# Nanobody edits at a helical site on beta-phosphoglucomutase

This site on Termititenax beta-phosphoglucomutase posed a mixed chemical problem. Aromatic and aliphatic side chains lay along its helices, next to acidic and basic residues and polar loops, so a binder had to cover greasy surface while accommodating groups that need water or a hydrogen-bond partner.

Target sequence: MSKIKAVLFDMDGVIVDSMPYHFFAWYEAFKKYGITVSTQDIYEHEGEKWDTTLKYYLTSNNLPSDLPFMQKIFNYRQKLFHKIFKRHLMPGIPDLLHTLKNSGCLLGLVSGTPSGDVKRLISGQLYPLFDCIVGGDNVAHSKPHPEPYLTAAQKLGLKAKDCLVVENAPLGIASAKAAKMRCLAVTTSLPESYLKKAGADYICNIKDLRKAIFSL

Starting nanobody: QVQLVETGGGLVQAGGSLRLSCAASGNIFRIDIMGWYRQAPGKQRELVAAITDYGQTVYADSVQGRFTISRDNAKNAVYLQMNSLTPEDTAVYFCNALVGPSPSSPGPYDYWGQGTQVTVSS

All structures and binding effects here came from computation rather than measurement. Residues are numbered sequentially along each chain, not by an antibody scheme, and every edit was to the binder.

At the start, binder I33, L47, A50 and V58 gathered around target F24. CDR2 also reached target Y21 and the stretch from K83 to H88, while CDR3 met target F23, T39, Y43 and S189. This design was the first incumbent, the running best against which a variant was judged.

## 1. G107R

G107R decreased predicted affinity. The CDR3 glycine had no consistent target contact, whereas arginine lay against target S189, L190 and P191. The added contacts did not explain the loss, though the loop may have needed glycine's backbone freedom.

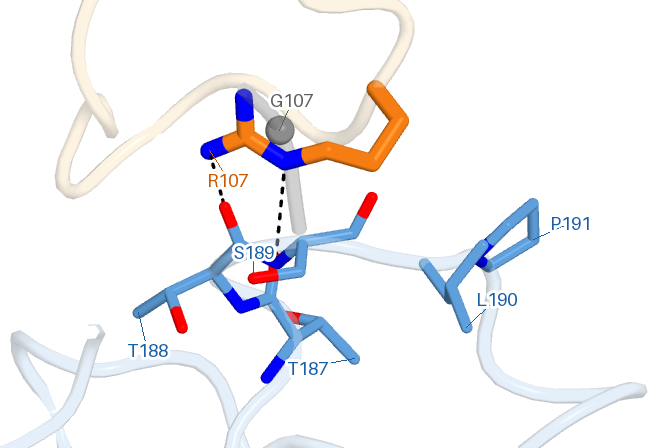
G107R near target S189, L190 and P191, with the old binder laid onto the new pose, the old side chain gray, the new one orange and target residues blue. Each close-up shows one of several predicted models, with close polar atoms joined by dashes; the text counts only contacts that most of the models share.

## 2. L98I

L98I was predicted to improve binding and became the incumbent. Leucine in this CDR3 position had touched target F23, while isoleucine met P20, F23 and F24. Branching closer to the backbone probably fitted this hydrophobic patch more snugly. Binder D110 also gained contact with target F23 and a hydrogen bond to the T39 backbone, and binder W112 reached target Y27.

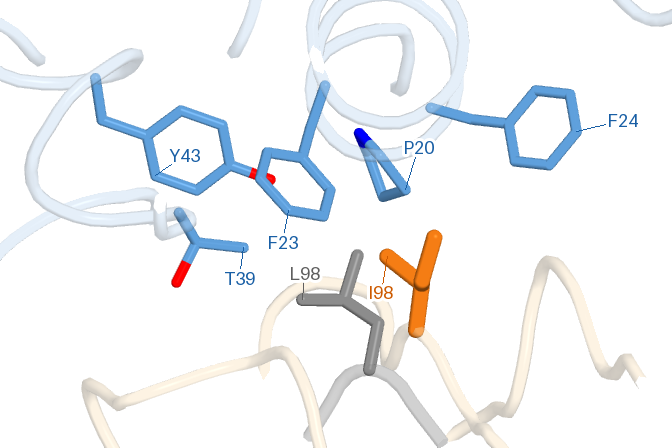
L98I beside target P20, F23 and F24.

## 3. I33R/D110R

With I33R/D110R, predicted affinity decreased sharply. Binder I33 in CDR1 had rested on target Y21 and F24, while binder D110 had touched target F23 and hydrogen-bonded to T39. The variant could not be placed reliably on the target. Large, charged side chains plausibly suited this aromatic surface poorly, but neither edit was isolated.

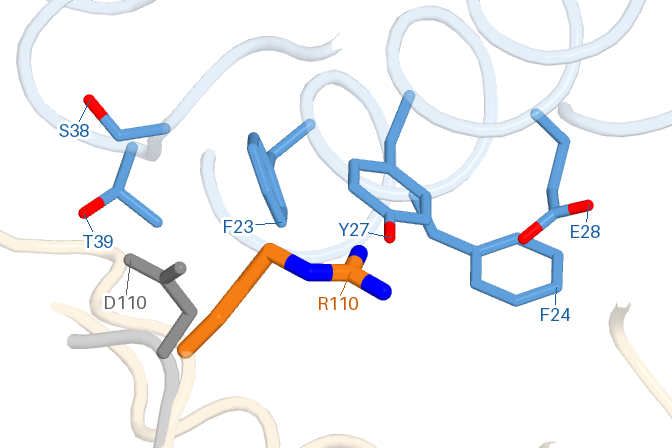
D110R near target F23, F24 and T39, with the variant laid onto the earlier design's pose.

## 4. V58M/Y109S

V58M/Y109S was predicted to impair binding severely. In CDR2, valine had contacted target K83 and I84, and methionine met F24, L80 and K83. In CDR3, tyrosine had lain against target T39 and Y43, its backbone hydrogen-bonded to T39, which serine only grazed. Losing the ring was a plausible cause, although methionine may have contributed.

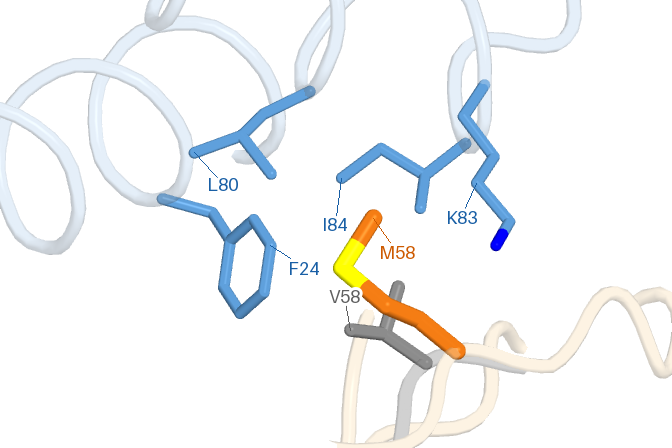
V58M among target F24, L80, K83 and I84.

## 5. Y109E

Y109E alone brought a large decrease in predicted affinity. Like serine, glutamate kept only a glancing contact with target T39. The pose shifted, binder T52 and D53 lost their interactions with target Y21, and binder Q56 left target K86. The tyrosine therefore seemed to help orient the whole nanobody, including CDR2.

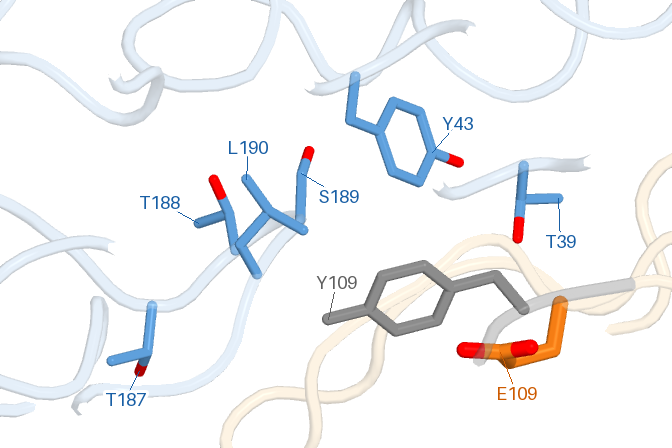
Y109E with target T39, Y43 and the T187 to L190 loop.

## 6. I98F

Predicted affinity decreased with I98F. Phenylalanine retained target F23 and F24 but lost P20, and binder D110 no longer hydrogen-bonded to target T39. Since leucine had also missed P20 and fared worse than isoleucine, shape appeared to matter more here than hydrophobic bulk.

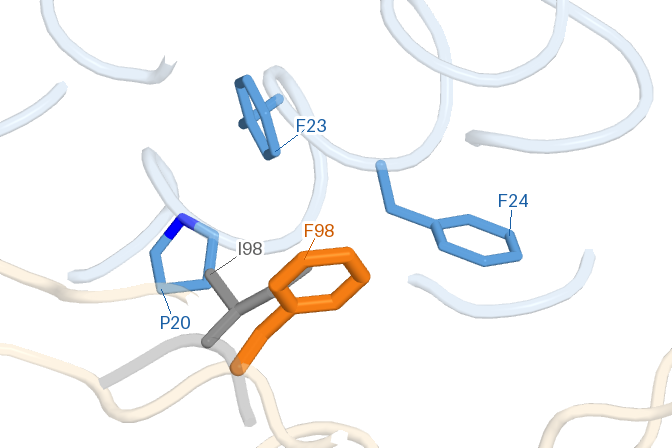
I98F beside target P20, F23 and F24.

## 7. Y54R/S104D

Y54R/S104D increased predicted affinity, and both edits joined L98I in the incumbent. The CDR2 tyrosine had leaned on target H88. Arginine lay along K86 and H88 and hydrogen-bonded to H88 and the R87 backbone, its reach and donor groups apparently suiting this target loop despite the nearby positive charges.

In CDR3, serine had lacked a stable partner, while aspartate met target K207, a plausible charge match. Binder D32 also gained a hydrogen bond to target Y21. Neither edit could be credited separately.

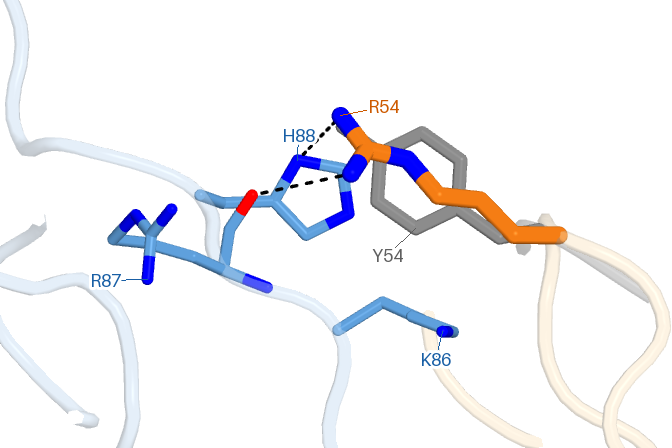
Y54R alongside target K86, R87 and H88.

## 8. I33R/P106E

I33R/P106E was predicted to impair binding greatly. Binder I33 had covered target Y21 and F24, and P106 in CDR3 had touched target S189. No dependable bound arrangement emerged. This repeated the result of variant 3 and cast suspicion on the shared I33R, although that edit was never made alone.

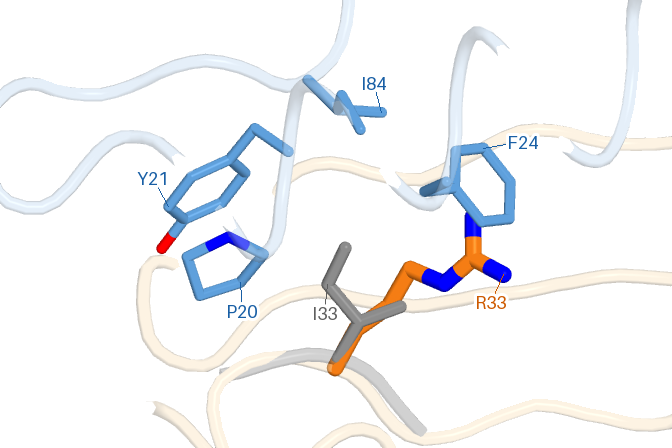
I33R near target P20, Y21, F24 and I84, with the variant laid onto the earlier design's pose.

## 9. Y109W

Y109W left predicted affinity essentially unchanged and was not kept. In this incumbent the tyrosine only brushed target T39, as did tryptophan. Set beside the earlier serine and glutamate variants, this suggested that a large aromatic residue was useful, perhaps to support CDR3's shape.

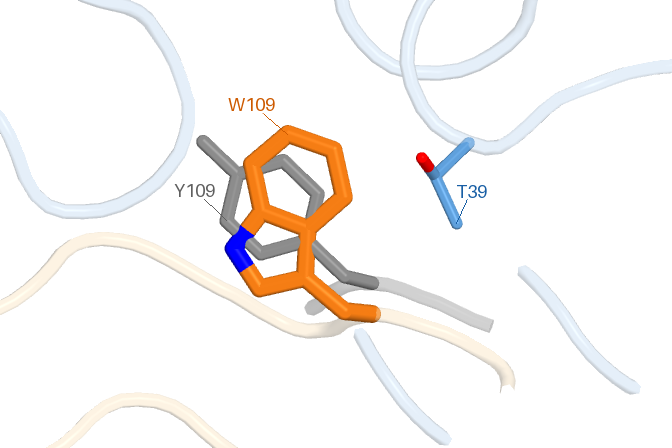
Y109W near target T39.

## 10. V58I/D110T

Predicted affinity decreased for V58I/D110T. Isoleucine added target F24 and I84 to valine's contact with K83, and threonine touched target F23 as aspartate had. However, binder D32 lost its packing and hydrogen bond with target Y21. Extra local contact may have come at the expense of CDR1's fit, with either edit potentially responsible.

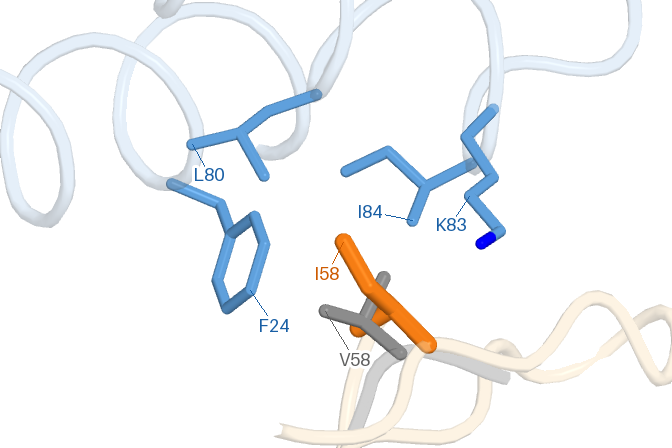
V58I among target F24, L80, K83 and I84.

## 11. Q56E/I98L

Q56E/I98L decreased predicted affinity steeply. The CDR2 glutamine had rested against target I84 and K86, whereas glutamate scarcely reached K83, despite their complementary charges. Restoring leucine removed the contact with target P20, and binder D110 left target F23. Variant 2 suggested that the reversion accounted for some of the loss, but the share due to Q56E remained uncertain.

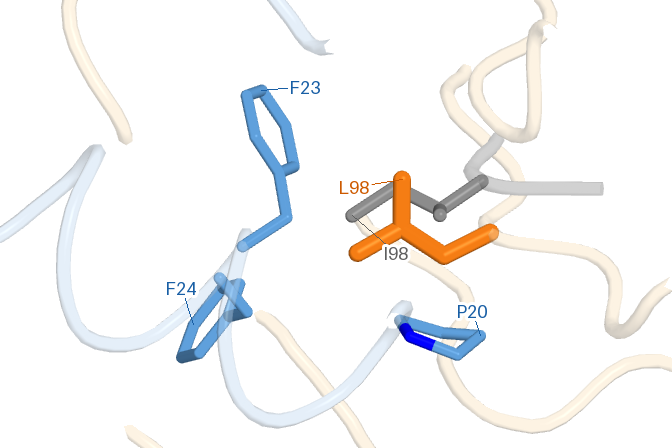
I98L beside target P20, F23 and F24.

## 12. P101E/Y109E

For P101E/Y109E, a severe impairment of binding was predicted. The CDR3 proline had contacted target D17, while its replacement only skimmed Q40 and Y194. Binder position 109 exchanged a marginal contact with target T39 for one with S38. The pose moved, separating binder D32 from target Y21 and ending binder Y37's packing against target Y27. Y109E had already been costly alone, and repulsion between binder E101 and target D17 may have added to it.

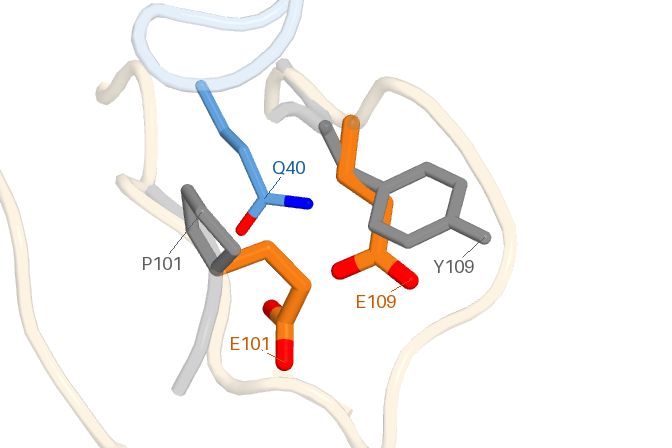
P101E/Y109E with target Q40, the old binder laid onto the new pose.

## 13. P108E

P108E was predicted to impair binding. This CDR3 proline had nestled against target M19, P20 and Y43, with a backbone hydrogen bond to Y43. Glutamate made no lasting contact, probably because a flexible, charged chain was a poor substitute for a compact nonpolar ring. Binder P103 gained target N205, but binder D32 lost its hydrogen bond to target Y21.

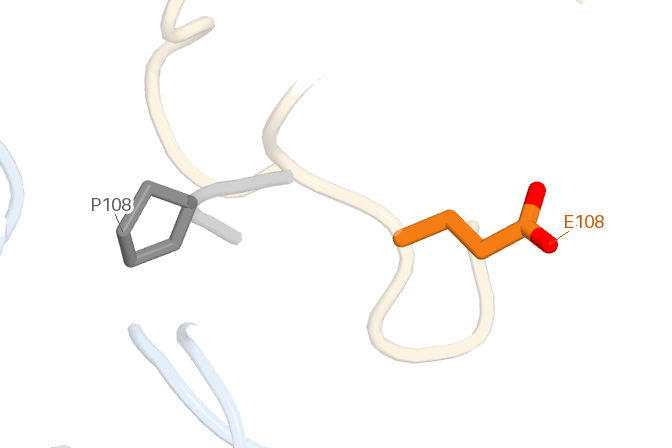
P108E, with the old binder laid onto the new pose.

## 14. D32V

Predicted affinity held about steady with D32V, so the incumbent stayed. Valine preserved this CDR1 position's packing against target P20 and Y21. It gave up the hydrogen bond to Y21 but also removed a negative charge near target D17, effects that may have cancelled. Binder P103 and Y109 gained contacts with target N205 and T39, respectively.

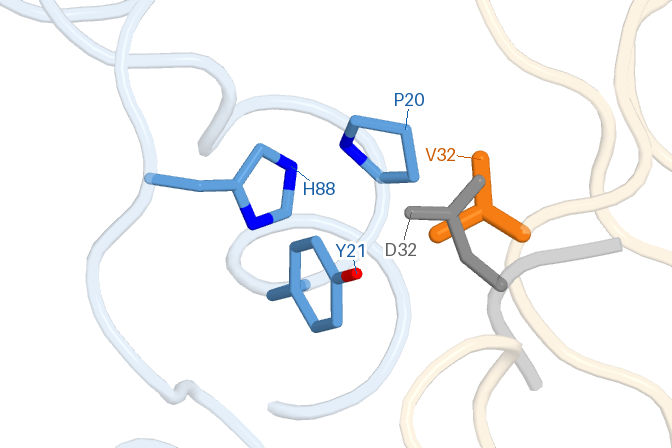
D32V near target P20, Y21 and H88.

## 15. P106V/D110A

P106V/D110A decreased predicted affinity and was not carried forward. Valine touched target P191 where proline had touched S189, and alanine retained aspartate's contact with target F23. Binder D32 again lost its hydrogen bond to target Y21. Either edit could have altered CDR3's conformation, and their effects could not be separated.

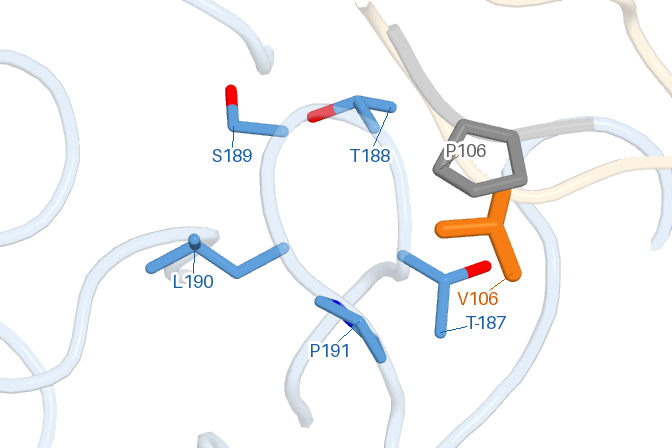
P106V beside the target loop from T187 to P191.

## The best design and what the target favored

The best design came from variant 7 and carried Y54R/L98I/S104D. Its predicted affinity was far higher than the starting nanobody's, and its interface was modelled with confidence.

Final sequence: QVQLVETGGGLVQAGGSLRLSCAASGNIFRIDIMGWYRQAPGKQRELVAAITDRGQTVYADSVQGRFTISRDNAKNAVYLQMNSLTPEDTAVYFCNAIVGPSPDSPGPYDYWGQGTQVTVSS

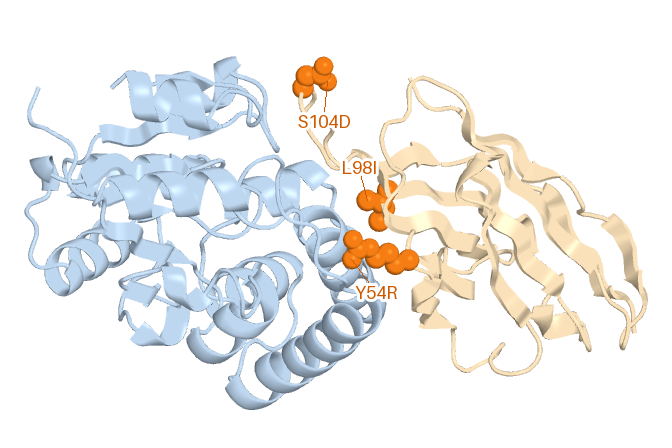
The final complex, with the target pale blue, the binder pale orange and the Y54R/L98I/S104D side chains as orange spheres.

The predictions favored compact nonpolar side chains over the target surface formed by M19, P20, Y21, F23 and F24. Isoleucine at binder position 98 and proline at 108 had direct support from single edits, while the case for I33 rested on paired edits. They also favored glycine over arginine at binder position 107, whose backbone hydrogen-bonded to that of target T188 in the final model, and an aromatic residue at 109.

Around that core, the favored design supplied polar partners. Binder R54 at target K86 to H88 and binder D104 at target K207 were supported as a pair. Binder R30 formed a salt bridge with target D17, binder Y37 hydrogen-bonded to target E28, and binder D53 to target Y21 and H88, although these positions were never varied. Binder position 32 accepted aspartate or valine.

The predictions argued against charge at binder positions 108 and 109, and probably 33, and against leucine or phenylalanine at 98. Replacing binder Q56, V58, P101, P106 or D110 was also disfavored, though only ever tried in combination. Added contact alone was a poor guide, and the modelled preference was for side chains that fitted locally while preserving the rest of the interface.